A binder for this site has to cover a long, oily patch of methionine, leucine and phenylalanine side chains while accommodating the charged and polar groups scattered around it. The site belongs to an SRPBCC family protein from Bacteroidota, and the starting design was a helical minibinder of 94 residues. All structures and binding outcomes described here were computed, and none was measured.

Target sequence: MSKTHVTGESCFINKPADAVFDLFSDFSRLADTLPEEHKDKVTITQDTILANAQGMQVGVKVTERQAPSLIVMEQHGSVPFSFNLYVHIRPQEEGCRLQLELDAQLNMMMKMMLGGKLQEFVNQFTSKLAEGLNK

Starting binder: DEFEDIIYLILKLAKLINYTMKLQKLIEKIKKGDDDDEVIEELKDLIKKIYEAFPDDKEFVKKLKEILKEVSKRGDDDFVKKLLKPFEKVVKEN

In silico complex, binder last:
Amino acid sequence: MSKTHVTGESCFINKPADAVFDLFSDFSRLADTLPEEHKDKVTITQDTILANAQGMQVGVKVTERQAPSLIVMEQHGSVPFSFNLYVHIRPQEEGCRLQLELDAQLNMMMKMMLGGKLQEFVNQFTSKLAEGLNK
Amino acid sequence: DEFEDIIYLILKLAKLINYTMKLQKLIEKIKKGDDDDEVIEELKDLIKKIYEAFPDDKEFVKKLKEILKEVSKRGDDDFVKKLLKPFEKVVKEN
């Protein structure tokens, strides 16, 4: 097991930090927006998101909320490695900047298969969050 | 919409994690000498499933296809080392 650290690019959001933070305060608000084809594959509670892909349960569980600037999550489900995912929200001008940070403990095989893809996923998650928030 | 795209990304990541665990188990069987034709065919099938799930990542697909070629040539002492060679740069960079 070795540490893998990924920092996403920050994105400007044209909403105040506390408004953005509120969207992470209860994940269950997202349940009604799930496409019908995914409702049986994703379980959402206030503090958890759990995806089932071919019998593997992979998800996140919130371990810390520091309003309005930080949400910390850890691995949830049957994920074979430990990780922490940080959502940073920093006030800037009349809005805020959103940035995701991931720390993971990966074995050699996970590093080979996931290592380059984790950066891509963090960047894409941030980009899609920012697009939705800026609408 | 953007939330639908986020869910899709999560499901793809979960699938990759699952396939990676299966790949690890097969490689460990082969290291122990449990490498009969059924194990080798299962490995080939899994590698194909992985690159078919991520067709837009051309370098990843290329590396997986290189592994598939090595699986078809099995039978020497360095087999497992040769299987993982295309990914050595990724491990060192991360």

The binder's first helix made most of the contacts, running from target T33, L34 and K128, past F121, to P80 and the helical stretch holding M109, M110, M112 and M113. Later binder segments also met that stretch and target K117. Each variant was built on the running best, initially the starting design, and compared with it.

The predicted effect of D5→S + L16→M + Q24→R was negative. Binder S5 lost the salt bridge to target K128, M16 kept target L114 and K117 but let go of M113, and R24 lost the hydrogen bond to target N107. Binder L23 and I50 also parted from M113. Polar and nonpolar losses came together, so no single edit could be blamed.

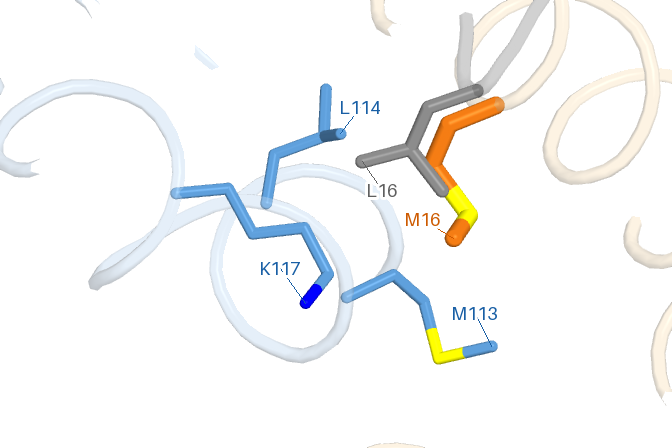
L16→M beside target M113, L114 and K117, with the old side chain gray, the new one orange and target residues blue. Each close-up shows one of several predicted models, with close polar atoms joined by dashes; some don't hold up in repeat predictions, and the text doesn't count them.

F3→N + Q24→E was expected to leave affinity about the same. Binder F3 had rested against target T33 and L34, whereas the smaller, polar asparagine found no steady partner. E24, close to glutamine in shape, preserved both the hydrogen bond to target N107 and the contact with M109.

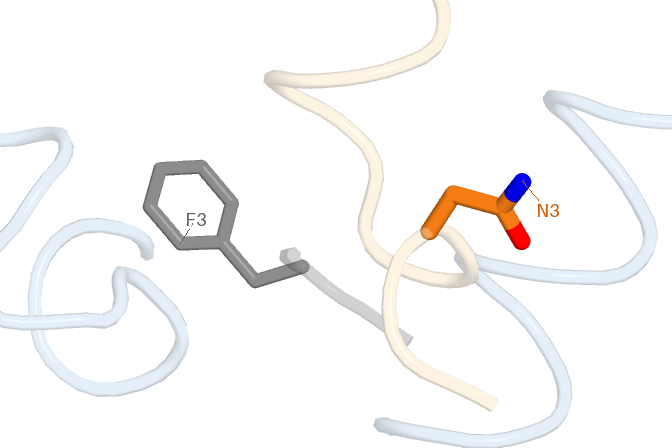
F3→N, with the old binder laid onto the new pose and no target residue near enough to draw.

D5→L + I6→K + L11→F had a neutral predicted effect. Binder L5 still touched target K128 without a salt bridge, suggesting that this charge pair was dispensable. K6 exchanged target L129 for F125, and F11 reached target K41. The starting design remained the running best.

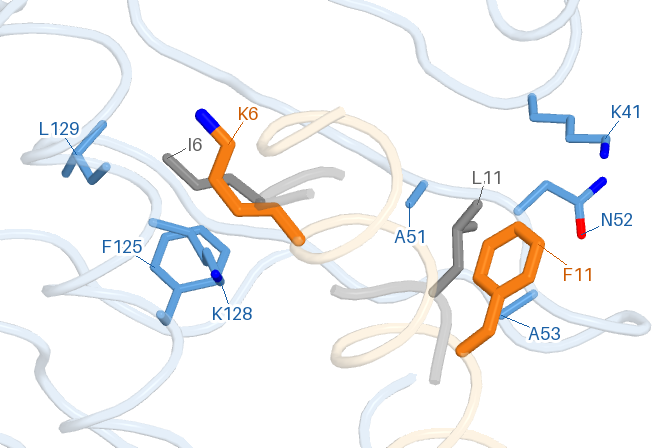
L11→F and I6→K, with target K41, N52, A53, F125, K128 and L129.

K12→S + N18→V + K22→R was predicted to stabilize the complex. Binder N18 had only grazed target A53, Q54 and M56, but valine settled against them and V58. R22 gained a hydrogen bond to target Q54 where lysine had no steady contact, while position 12 stayed unengaged. A nonpolar side chain probably suited this largely nonpolar patch, with arginine satisfying its polar glutamine, though neither edit was tested alone. All three edits were carried forward.

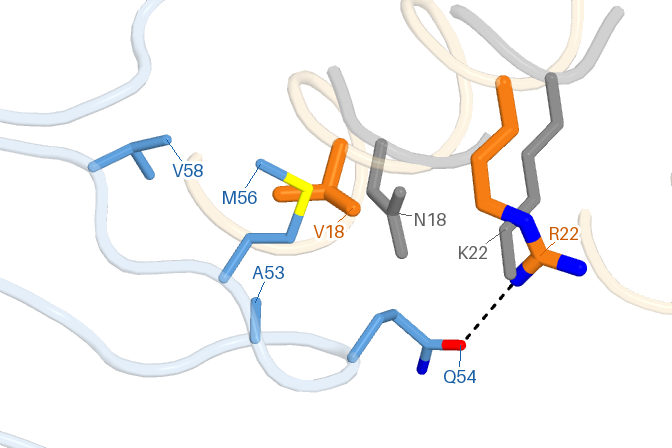
N18→V and K22→R, with target A53, Q54, M56 and V58.

E4→A + A14→P was expected to reduce affinity. Binder A4 lost the contact with target P35. P14 met target V58, G59 and F83, but the binder shifted, and its D5 came away from target K128. Proline lacks the backbone hydrogen that a helix needs for its internal bonding, so it may have distorted the main binding helix.

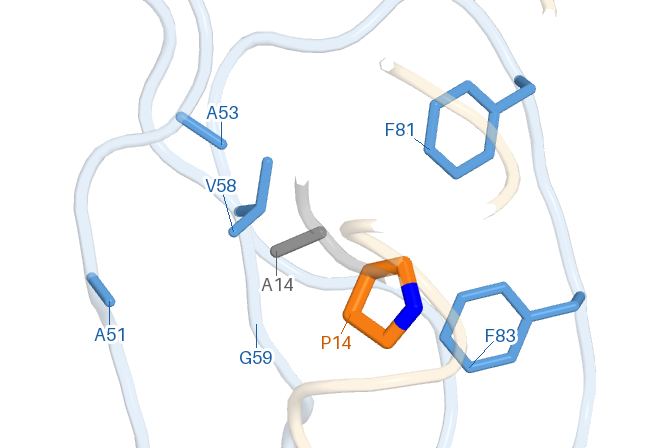
A14→P, with target A51, A53, V58, G59 and F83.

For E2→K + F60→Y, predicted affinity was essentially unchanged. Reversing the charge at binder position 2 removed a repulsion from target E131 but also a salt bridge to K135, changes that may have offset each other. Y60 touched target M113 as phenylalanine had. Binder L16 and L23 lost M113, so such losses did not always bring a net penalty.

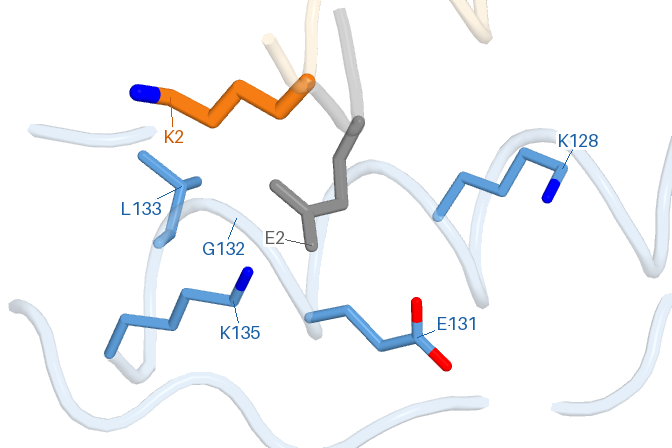
E2→K, with target E131, G132 and K135.

K15→E + D57→Y + V91→I was predicted neither to stabilize nor to destabilize the complex. Binder E15 gained hydrogen bonding to target Q54, while I91 lost target M108. Y57 traded the salt bridge with target K117 for a hydrogen bond to the M113 backbone. Binder D56 took over the pairing with K117, perhaps cushioning the change.

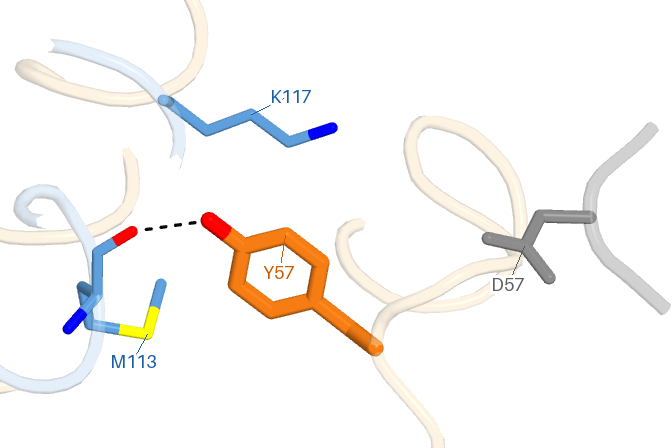
D57→Y beside target M113 and K117, with the old binder laid onto the new pose.

The variant D5→Y + I67→M was expected to bind about as well as the running best. Binder Y5 replaced the salt bridge to target K128 with a hydrogen bond to Q124. M67 lay against target M109, M112 and M113, where isoleucine had merely brushed M112. The broader contact brought no evident net gain, and neither edit was kept.

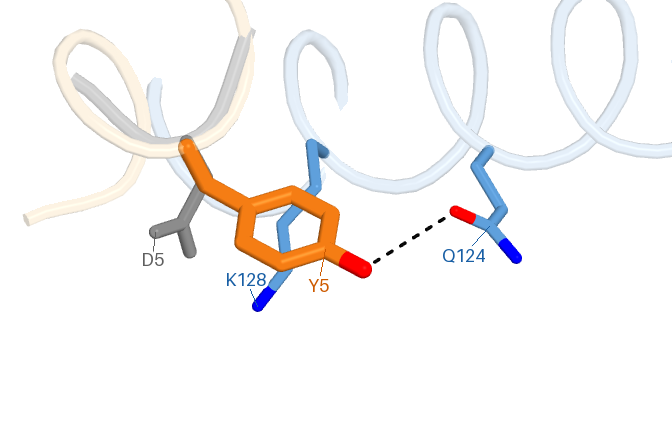
D5→Y, with target Q124 and K128.

With L23→H + N94→P, the design was expected to be a weaker binder. Binder L23 had spanned target M109 and M113, but histidine held only M109, and binder L16 also lost M113. P94 gave up just a faint contact with target K111. A polar ring plausibly suited the methionines less well than leucine did, although the proline could have contributed.

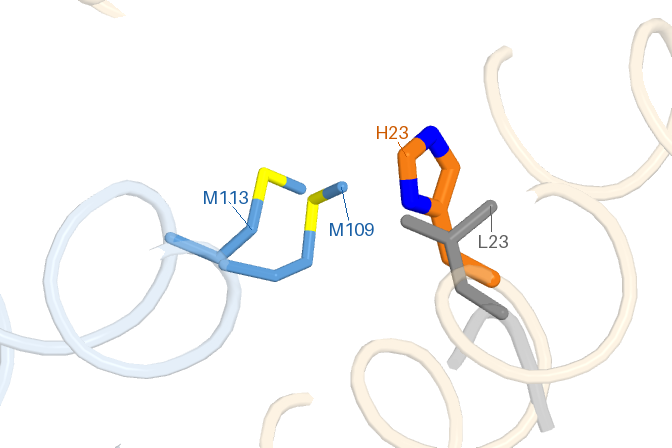
L23→H, with target M109 and M113.

I7→S + A53→Y was expected to enhance affinity. Binder I7 had leaned on target L34, whereas serine formed a hydrogen bond to target H38. Binder position 53, previously unengaged, gained a backbone hydrogen bond to target K117. Nearby, binder F54 picked up target M113, and binder F60 and K63 picked up M112, although binder D57 lost its salt bridge. Either the new hydrogen bonds or the closer fit around the methionines could explain the gain. Both edits entered the running best.

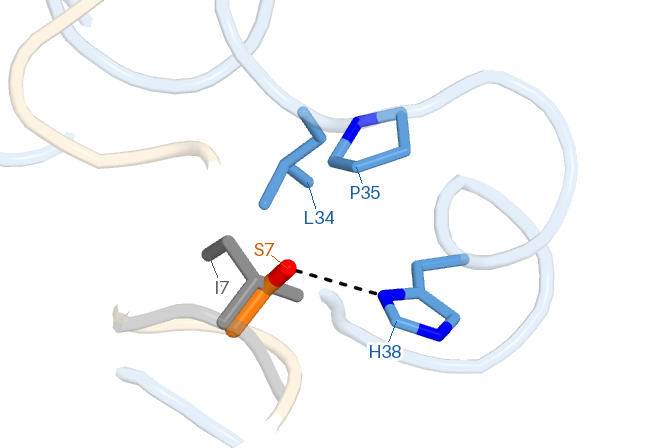
I7→S, with target L34, P35 and H38.

The predicted effect of I27→L + F54→R + K63→I was strongly negative. Binder F54 had covered target M113 and K117, but arginine offered only a hydrogen bond to the M113 backbone, and binder Y53 lost its bond to K117. L27 nearly withdrew from target M109, while I63 added M113. Replacing an aromatic ring with a positive charge beside a lysine was a likely cost, though it was not isolated.

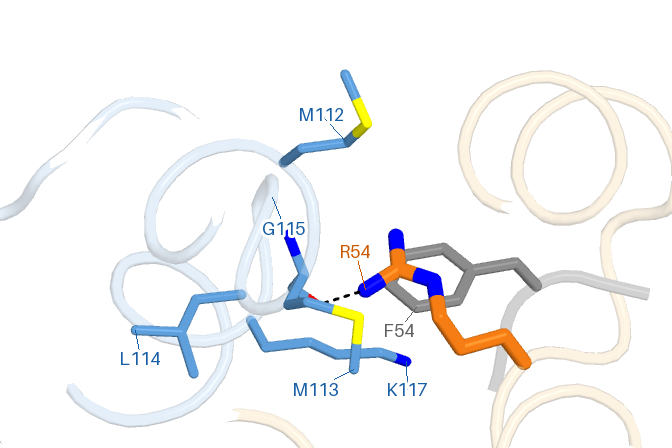
F54→R, with target M112, M113, L114 and K117.

L16→A + L64→F was predicted to destabilize the complex greatly. Binder L16 had fitted among target M113, L114 and K117, and alanine scarcely reached the latter two. F64 gained M113, but binder Y53, F54 and F60 all lost contacts in this region. Shortening the leucine probably left a gap that added bulk elsewhere could not make good.

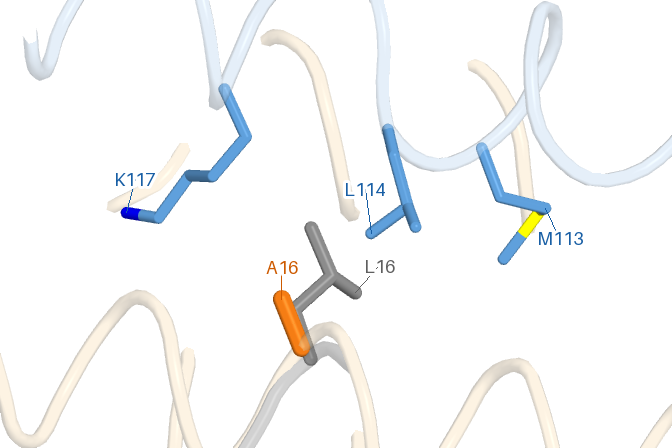
L16→A, with target M113, L114 and K117.

Y8→W + L13→F + I50→A gave what was expected to be a weaker binder. Binder W8 stayed against target H38 and touched E37, but lacked tyrosine's hydrogen bond to that glutamate. F13 retained leucine's partners, target L118 and F121, while A50 no longer reached target M113. The lost bond, the shortened side chain or crowding by the larger rings could each have mattered.

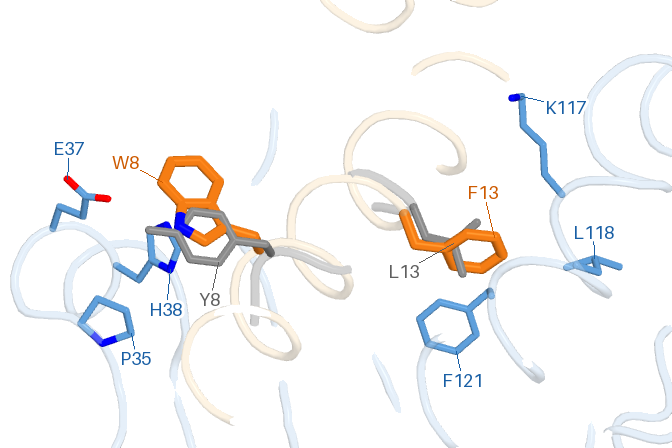
L13→F and Y8→W, with target E37, H38, L118 and F121.

D1→H + M21→D + F54→L was expected to reduce affinity sharply. Binder position 1 remained marginal. D21 lost target M56 and put a charge against nonpolar target P80, where shedding water would presumably be costly. L54 made no steady contact in place of those with target M113 and K117. Both replacements of binder F54 had thus accompanied large predicted losses, suggesting that the ring mattered, though neither came alone.

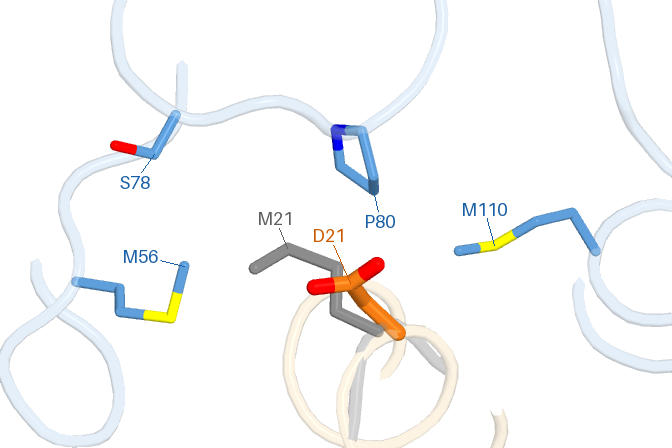
M21→D, with target M56, S78, P80 and M110.

E2→Q + L11→F made no appreciable difference to predicted binding. Binder Q2 kept target G132 and exchanged L133 for K128 and E131. F11 held leucine's contacts with target H38, K41 and V42 and added A51, so there seemed to be room for a ring but little reward for one.

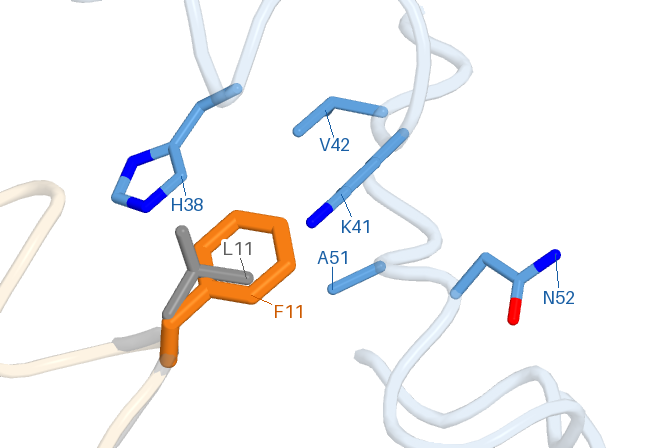
L11→F, with target H38, K41, V42 and A51.

The predicted effect of Y8→F + L11→Y was neutral. Without its hydroxyl, binder F8 lost the hydrogen bond to target E37 but lay against P35, E37 and H38. Y11 gave up target V42 and bonded to the backbone of target N52. The bond to E37 therefore appeared either dispensable or replaceable.

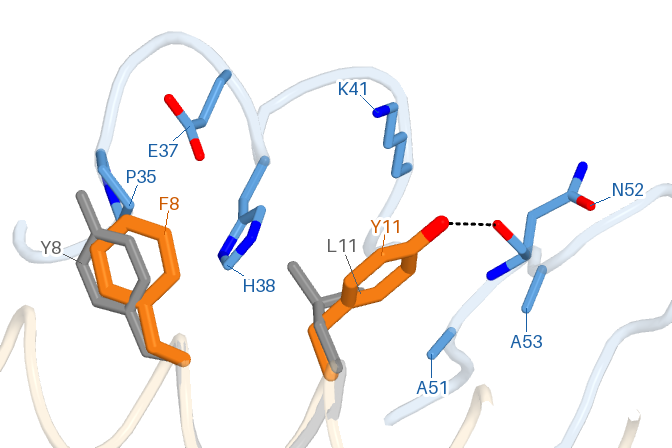
L11→Y and Y8→F, with target P35, E37, H38, K41 and N52.

F3→W + K49→R left expected affinity where it was. Tryptophan extended the binder's reach from target L30 to T33 and L129, while R49, like lysine, only skimmed target Q54. Together with the earlier asparagine variant, this suggested that binder position 3 tolerated very different side chains.

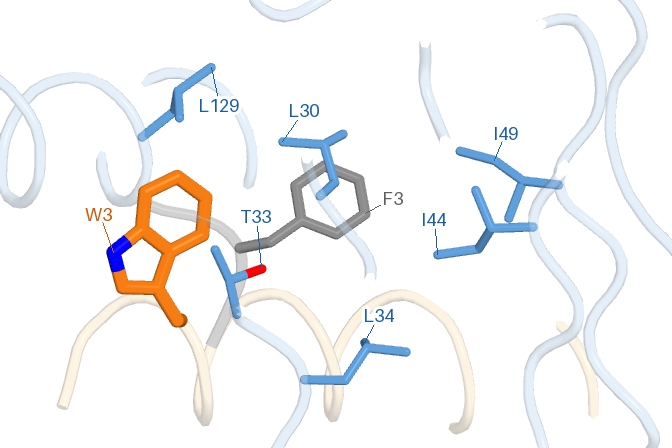
F3→W, with target L30, T33, L34 and L129.

T20→L + M21→Y was predicted to destabilize the complex. Binder L20 kept target M110 and M113 and added L114, and Y21 kept target M56 and P80, so their own contacts did not explain the result. Along the same helix, binder I10, L13 and L16 lost target F121, L118 and M113, respectively. The bulkier pair may have nudged the helix out of its fit.

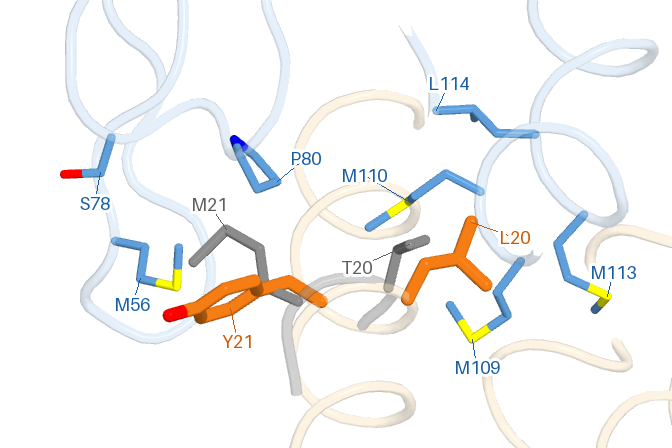
T20→L and M21→Y, with target M56, P80, M110, M113 and L114.

The best design overall carried I7→S + K12→S + N18→V + K22→R + A53→Y. It was expected to be a far stronger binder than the starting design, and its interface was predicted with confidence.

Final binder: DEFEDISYLILSLAKLIVYTMRLQKLIEKIKKGDDDDEVIEELKDLIKKIYEYFPDDKEFVKKLKEILKEVSKRGDDDFVKKLLKPFEKVVKEN

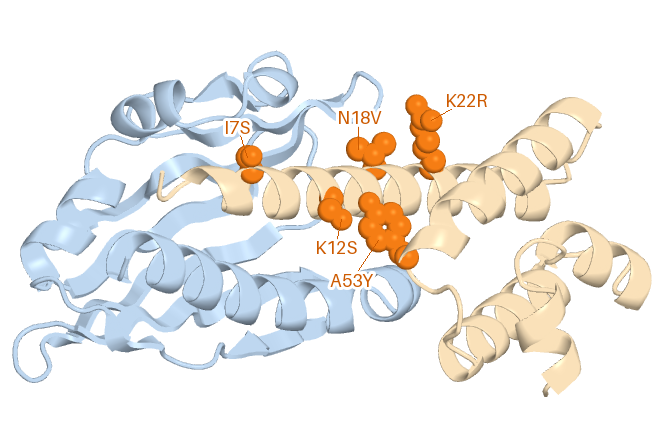
The whole final complex, with the target pale blue, the binder pale orange and side chains that differ from the start as orange spheres.

Taken together, the predictions favored an unbroken first helix with a nonpolar face, in which binder L9, I10 and L13 met target F121, binder I17 and M21 met target P80, and binder L16, T20 and L23 met target M113. They also favored keeping nonpolar I50 and aromatic F54 on the binder beside that methionine. Gains came with a small nonpolar residue at binder position 18, hydrogen-bonding side chains at 7 and 22 facing target H38 and Q54, and tyrosine at 53. Because edits always came in groups, these assignments remained inferences.

Binder positions 2, 3 and 11 accepted varied side chains, and the salt bridges of binder D5 and D57 could be given up. The predictions disfavored variants with proline inside the first helix, alanine at 16 or 50, charged or polar residues at 21 or 23, extra bulk at 20 and 21 together, or loss of the aromatic ring at 54.